Nanobody substitutions against a RelE/ParE family toxin

The target is a type II toxin-antitoxin system RelE/ParE family toxin from Sphingobacteriaceae.

Target sequence: MNHILRYSPDAETDLDEIDEYYTDISSSVVKNFFKEFFETIAFIEQDPKLFQVRYRGIRIAPMYRYPYGIHYIHNQNSITILRVLHTKRYFK

Starting nanobody, numbered sequentially along the chain: QVQLQESGGGLVQAGGSLRVSCAASGRTSDLKAVAWFRQAPGKEREFLAAMFRNGVPFYGDSVRGRFTISRDYAKNSVDLQLDGLRPEDTAVYYCAATDRYGSPYNYGDYLYWGQGTQVTVSS

All structures and binding outcomes here are computer predictions, not measurements.

Phe52His, in CDR2, is predicted to bind far better than the starting nanobody. The phenylalanine packs against target Phe38, while the histidine lies against both Phe34 and Phe38. Elsewhere in the binder, Asn54 gains a hydrogen bond to target Asp19, Val56 leaves target Lys31, and Tyr101 trades its hydrogen bond to target Asp16 for packing on Phe34. A smaller, more polar side chain may let the loops settle more favorably. This mutant becomes the parent sequence.

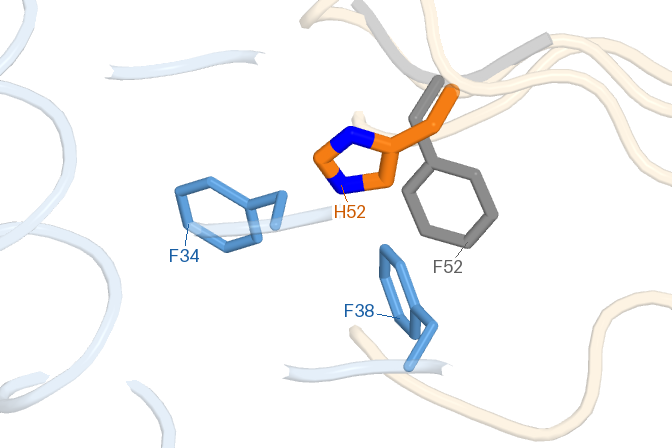
Phe52His beside target Phe34 and Phe38, with the old side chain in gray, the new one in orange and target residues in blue. Only one of the repeated predictions is pictured each time, with dashes for its possible hydrogen bonds; the text goes by what most predictions agree on, which may be fewer bonds.

Phe58Tyr, also in CDR2, is expected to reduce affinity sharply and is dropped. In the parent sequence, Phe58 rests on target Phe38. The tyrosine adds only a hydroxyl, which may be hard to accommodate there, but the mutant cannot be placed reliably on the target, so the cause is uncertain.

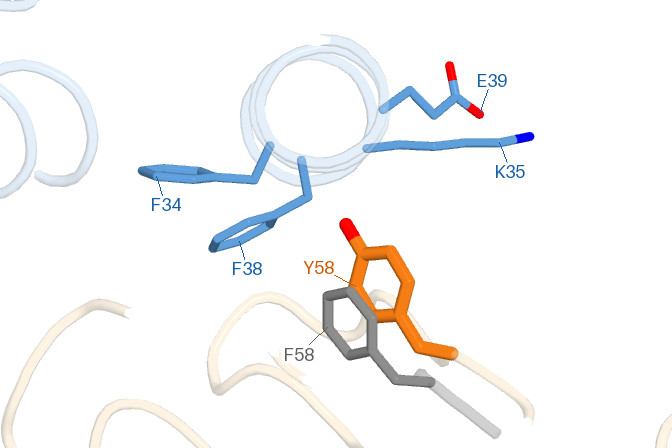
Phe58Tyr with target Phe34, Lys35, Phe38 and Glu39.

With Gly55Gln, predicted affinity decreases greatly, and the glycine stays. Either residue only grazes target Lys31, but in the mutant the neighboring binder Val56 loses its packing on target Phe34. Glycine allows backbone angles that other residues adopt poorly, and the CDR2 turn may depend on them.

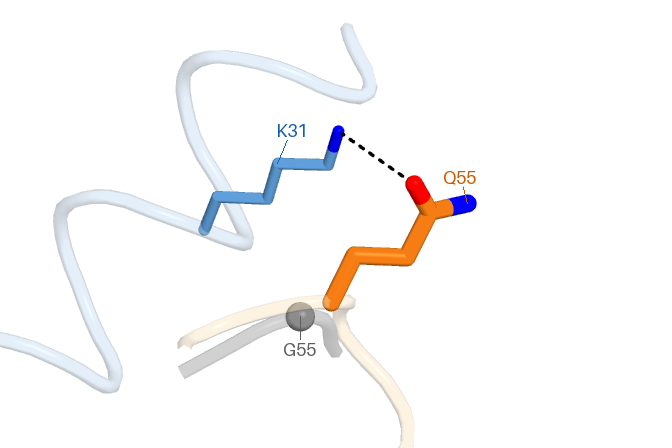
Gly55Gln near target Lys31.

His52Val gives a much poorer predicted binder and is not kept. Valine retains the contact with target Phe38 but not the one with Phe34. Binder Tyr101 also leaves Phe34 and regains its hydrogen bond to target Asp16, while binder Asn54 and Val56 pack against target Lys31. Since both phenylalanine and valine trail histidine, a purely hydrophobic side chain seems a poor match for this position.

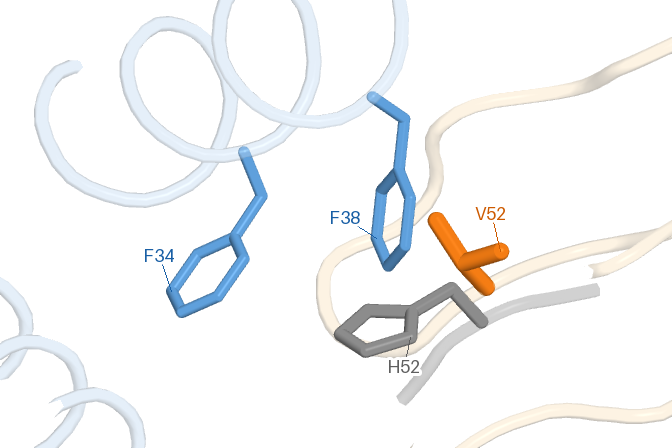
His52Val with target Phe34 and Phe38.

Arg53Tyr is expected to hurt badly, so the arginine remains. This CDR2 residue forms a salt bridge with target Asp19, which a neutral tyrosine cannot replace. No dependable binding position emerges for the mutant, and the missing charge pair is a plausible reason.

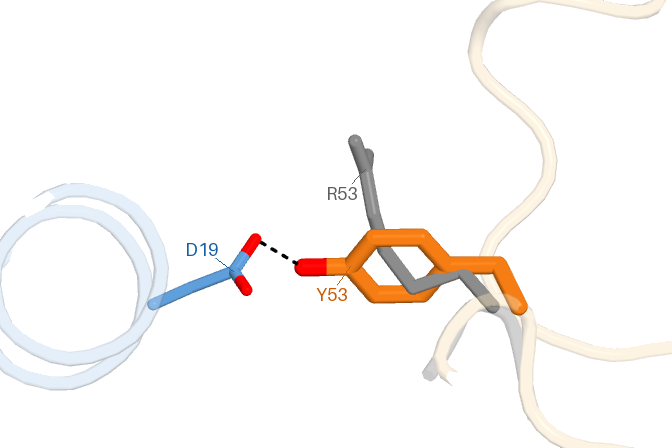
Arg53Tyr near target Asp19.

Lys32Arg, in CDR1, is predicted to bind far worse and is discarded. Arginine preserves the salt bridge to target Asp16, but the nanobody shifts on the target. Binder Asn54 loses its hydrogen bond to target Asp19, and binder Tyr101 comes off target Phe34. The bulkier charged group may be able to pair with Asp16 only by displacing the rest of the interface.

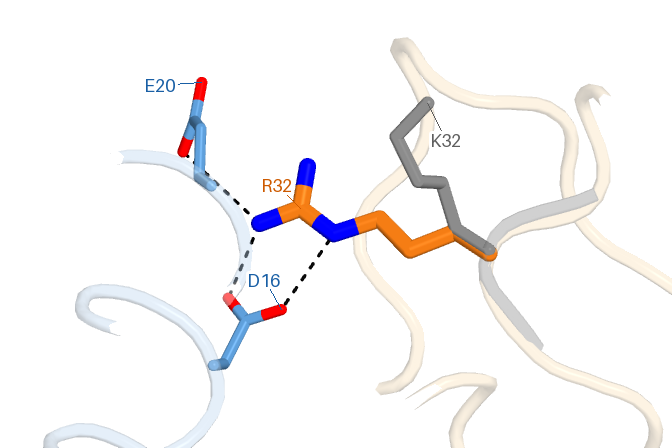
Lys32Arg with target Asp16 and Glu20, the old binder superimposed on the new pose.

Predicted affinity decreases with Gly102Arg, in CDR3, and the parent sequence is unchanged. The glycine sits at the edge of target Leu5 and Tyr7, and the arginine merely brushes Tyr7. Binder Arg100 gains a salt bridge to target Glu12, so the contacts do not explain the decline. The loop may need the flexibility of glycine.

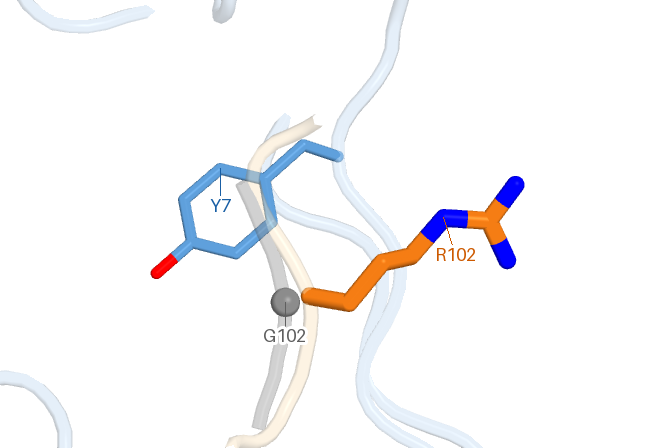
Gly102Arg near target Tyr7.

Asn54Phe is expected to reduce affinity by a wide margin and is set aside. In CDR2, Asn54 hydrogen bonds to target Asp19 and packs on target Phe34. The phenylalanine covers more of the target, touching Asp19, Val30, Lys31 and Phe34, but it cannot make the hydrogen bond. Pressing a nonpolar ring against a carboxylate probably costs more than the added packing returns.

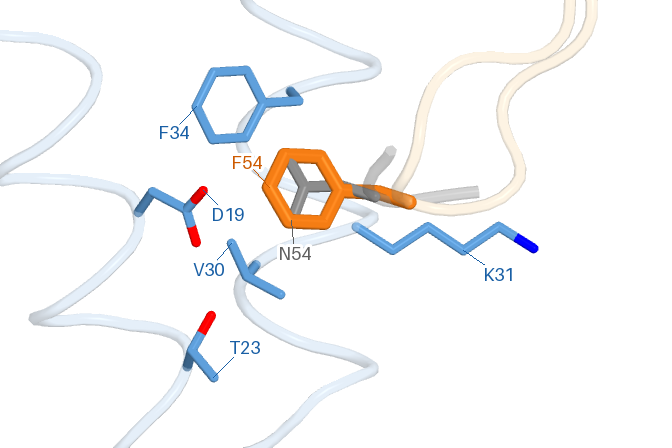
Asn54Phe among target Asp19, Thr23, Val30, Lys31 and Phe34.

His52Asp leaves predicted affinity about the same, and histidine is retained. Aspartate touches target Phe38 but not Phe34. Binder Arg53 adds a salt bridge to target Asp16, binder Asn54 moves from target Phe34 to Val30, and binder Tyr101 exchanges Phe34 for a hydrogen bond to Asp16. The new polar contacts may offset the lost packing. Valine also gives up Phe34 yet fares much worse, which suggests that polarity at position 52 matters more than that contact.

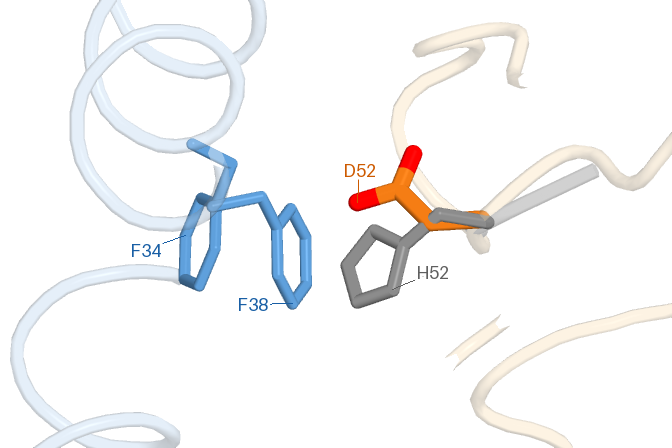
His52Asp with target Phe34 and Phe38.

The CDR3 mutant Arg100Asn is predicted to bind much worse and goes no further. Both side chains make only marginal contact with target Glu12. Binder Tyr101 even gains a backbone hydrogen bond to Glu12 and a hydrogen bond to target Asp16, so direct contacts do not account for the result. Arginine may contribute a longer-range attraction to this acidic stretch of the target, or support the shape of the loop.

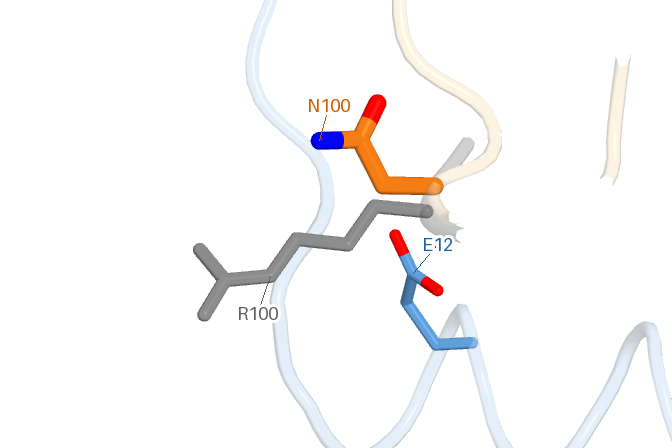
Arg100Asn near target Glu12.

Asn54Gln is expected to enhance affinity. Glutamine keeps the hydrogen bond to target Asp19 and the packing on Phe34, adds a hydrogen bond to target Thr23, and packs against Asp19 and Val30. Binder Tyr101 also gains a backbone hydrogen bond to target Glu12. The extra methylene appears to provide reach without giving up the polar end that phenylalanine lacks. This mutant is the new parent sequence.

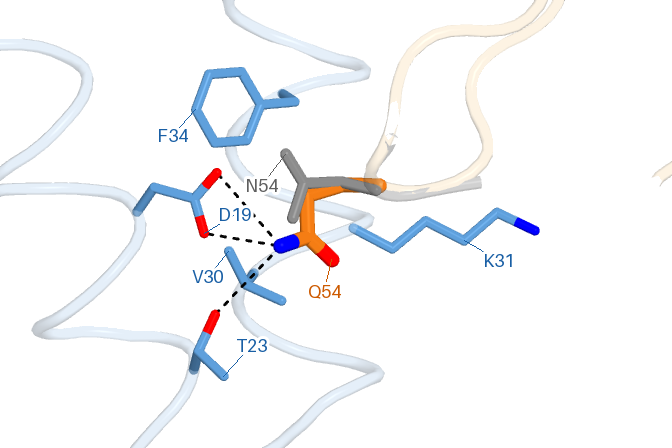
Asn54Gln among target Asp19, Thr23, Val30, Lys31 and Phe34.

Asp99Thr, in CDR3, is a poorer predicted binder and is not carried forward. Neither residue has more than glancing contact with target Glu12, but the backbone hydrogen bond from binder Tyr101 to Glu12 disappears. Asp99 may act indirectly, by holding the loop in a suitable shape.

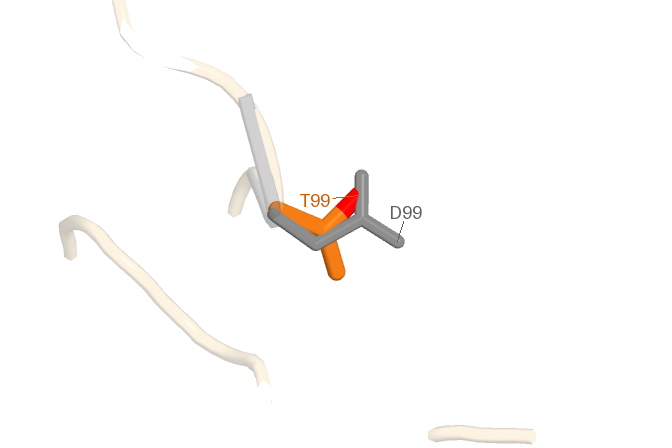
Asp99Thr, with no target residue close enough to be drawn.

Predicted affinity decreases steeply with Tyr101Leu, and the tyrosine stays. In the parent sequence, this CDR3 residue packs against target Tyr7, Glu12, Leu15, Phe34 and Phe38, while its backbone hydrogen bonds to Glu12. Leucine keeps only the contact with Tyr7, and binder Gln54 loses its hold on target Thr23 and Val30. Hydrophobicity alone seems insufficient for a site that takes a long, flat ring.

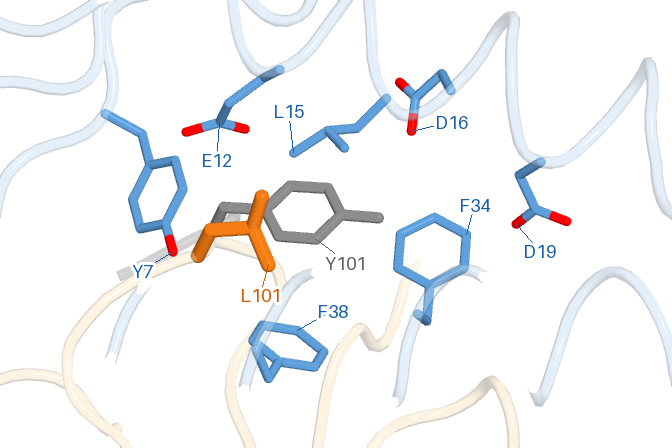
Tyr101Leu with target Tyr7, Glu12, Leu15, Asp16, Asp19, Phe34 and Phe38.

Asp109Glu makes essentially no difference to predicted binding and is not adopted. The aspartate, in CDR3, has no stable contact with the target, and the longer glutamate only just reaches target Leu5. The neutral outcome fits a charge-preserving substitution at the rim of the interface.

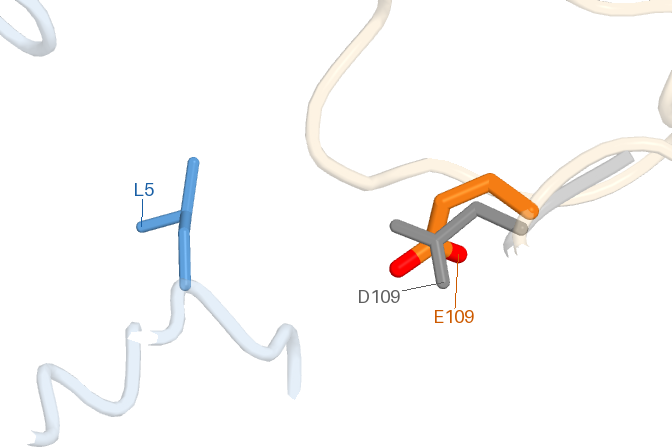
Asp109Glu near target Leu5.

Ala33Phe, in CDR1, is predicted to bind better. Alanine makes no lasting contact with the target, whereas phenylalanine reaches target Phe38, joining binder His52, Phe58 and Tyr101 around that ring. Tyr101 loses its contact with target Phe34, but filling the space beside Phe38 apparently outweighs this. The mutant takes over as the parent sequence.

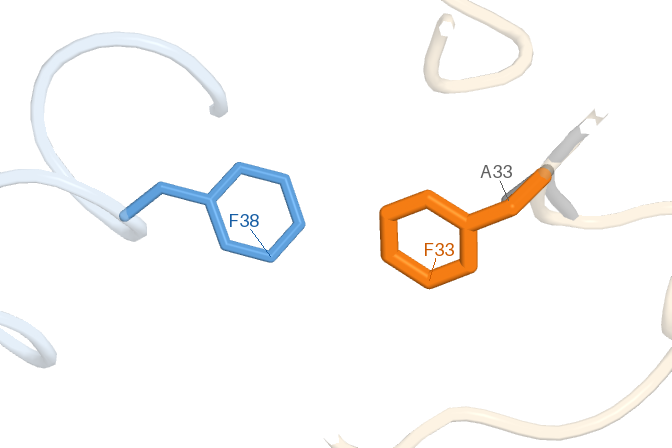
Ala33Phe beside target Phe38.

Tyr101Arg is expected to hurt severely and is rejected. The tyrosine packs on target Tyr7, Glu12, Leu15 and Phe38 and makes its backbone hydrogen bond to Glu12. With arginine, the nanobody binds in a different orientation, and the new side chain lies against target Glu20 and forms salt bridges with Glu20 and Asp24. These charge pairs seem a poor exchange for the largely nonpolar site left behind.

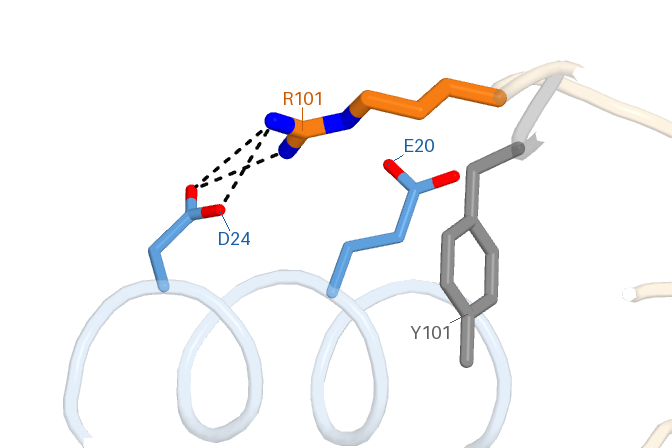
Tyr101Arg with target Glu20 and Asp24, the old binder superimposed on the new pose.

Tyr101His is a far poorer predicted binder than the parent sequence, which stands. The nanobody again takes a different orientation, with histidine packing on and hydrogen bonding to target Glu20 in place of the tyrosine's contacts around target Tyr7 and Leu15. Taken with leucine and arginine, this suggests that the site needs a ring that is both large and mostly nonpolar.

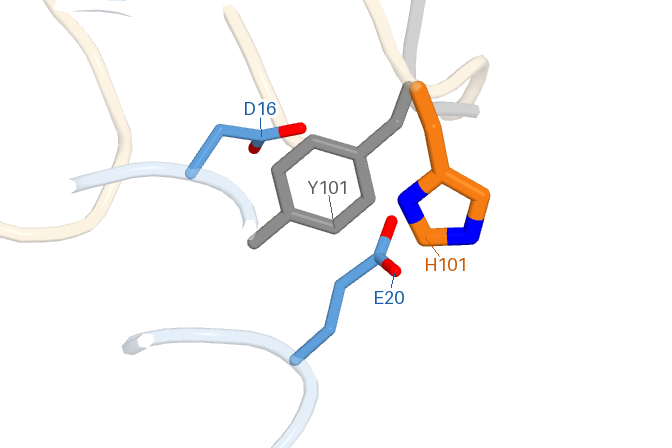
Tyr101His with target Asp16 and Glu20, the old binder superimposed on the new pose.

The best design overall is Ala33Phe/Phe52His/Asn54Gln. It is predicted to bind far better than the starting nanobody, and its interface is modelled with confidence.

Final sequence: QVQLQESGGGLVQAGGSLRVSCAASGRTSDLKFVAWFRQAPGKEREFLAAMHRQGVPFYGDSVRGRFTISRDYAKNSVDLQLDGLRPEDTAVYYCAATDRYGSPYNYGDYLYWGQGTQVTVSS

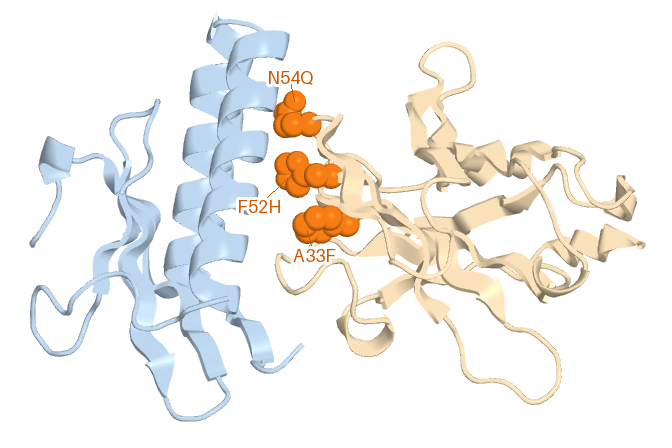
The final complex, with the target in pale blue, the binder in pale orange and the side chains that differ from the start as orange spheres.

The predictions favor a binder that covers the target's helical Phe34 and Phe38 while pairing with the nearby acidic residues. On the binder, Phe33 and Phe58 supply nonpolar rings against target Phe38, and Val56 lies across target Phe34, Lys35 and Phe38. Binder position 52 does best with a polar side chain, histidine or about equally aspartate. Binder Tyr101 anchors CDR3 against target Tyr7, Glu12, Leu15 and Phe38, and no replacement tried comes close.

On the polar side, the predictions favor binder Lys32 opposite target Asp16 and binder Arg53 opposite target Asp19. Binder position 54 suits an amide long enough to hydrogen bond to both target Asp19 and Thr23. Binder Gly55, Asp99, Arg100 and Gly102 are worth keeping despite their slight contact with the target, while position 109 tolerates either acidic residue.

The predictions argue against a hydrophobic side chain at binder position 52, an aromatic ring in place of the polar groups facing target Asp19, and a smaller or charged residue at position 101. Substitutions that look conservative also call for care, since both Lys32Arg and Phe58Tyr carry a large predicted cost.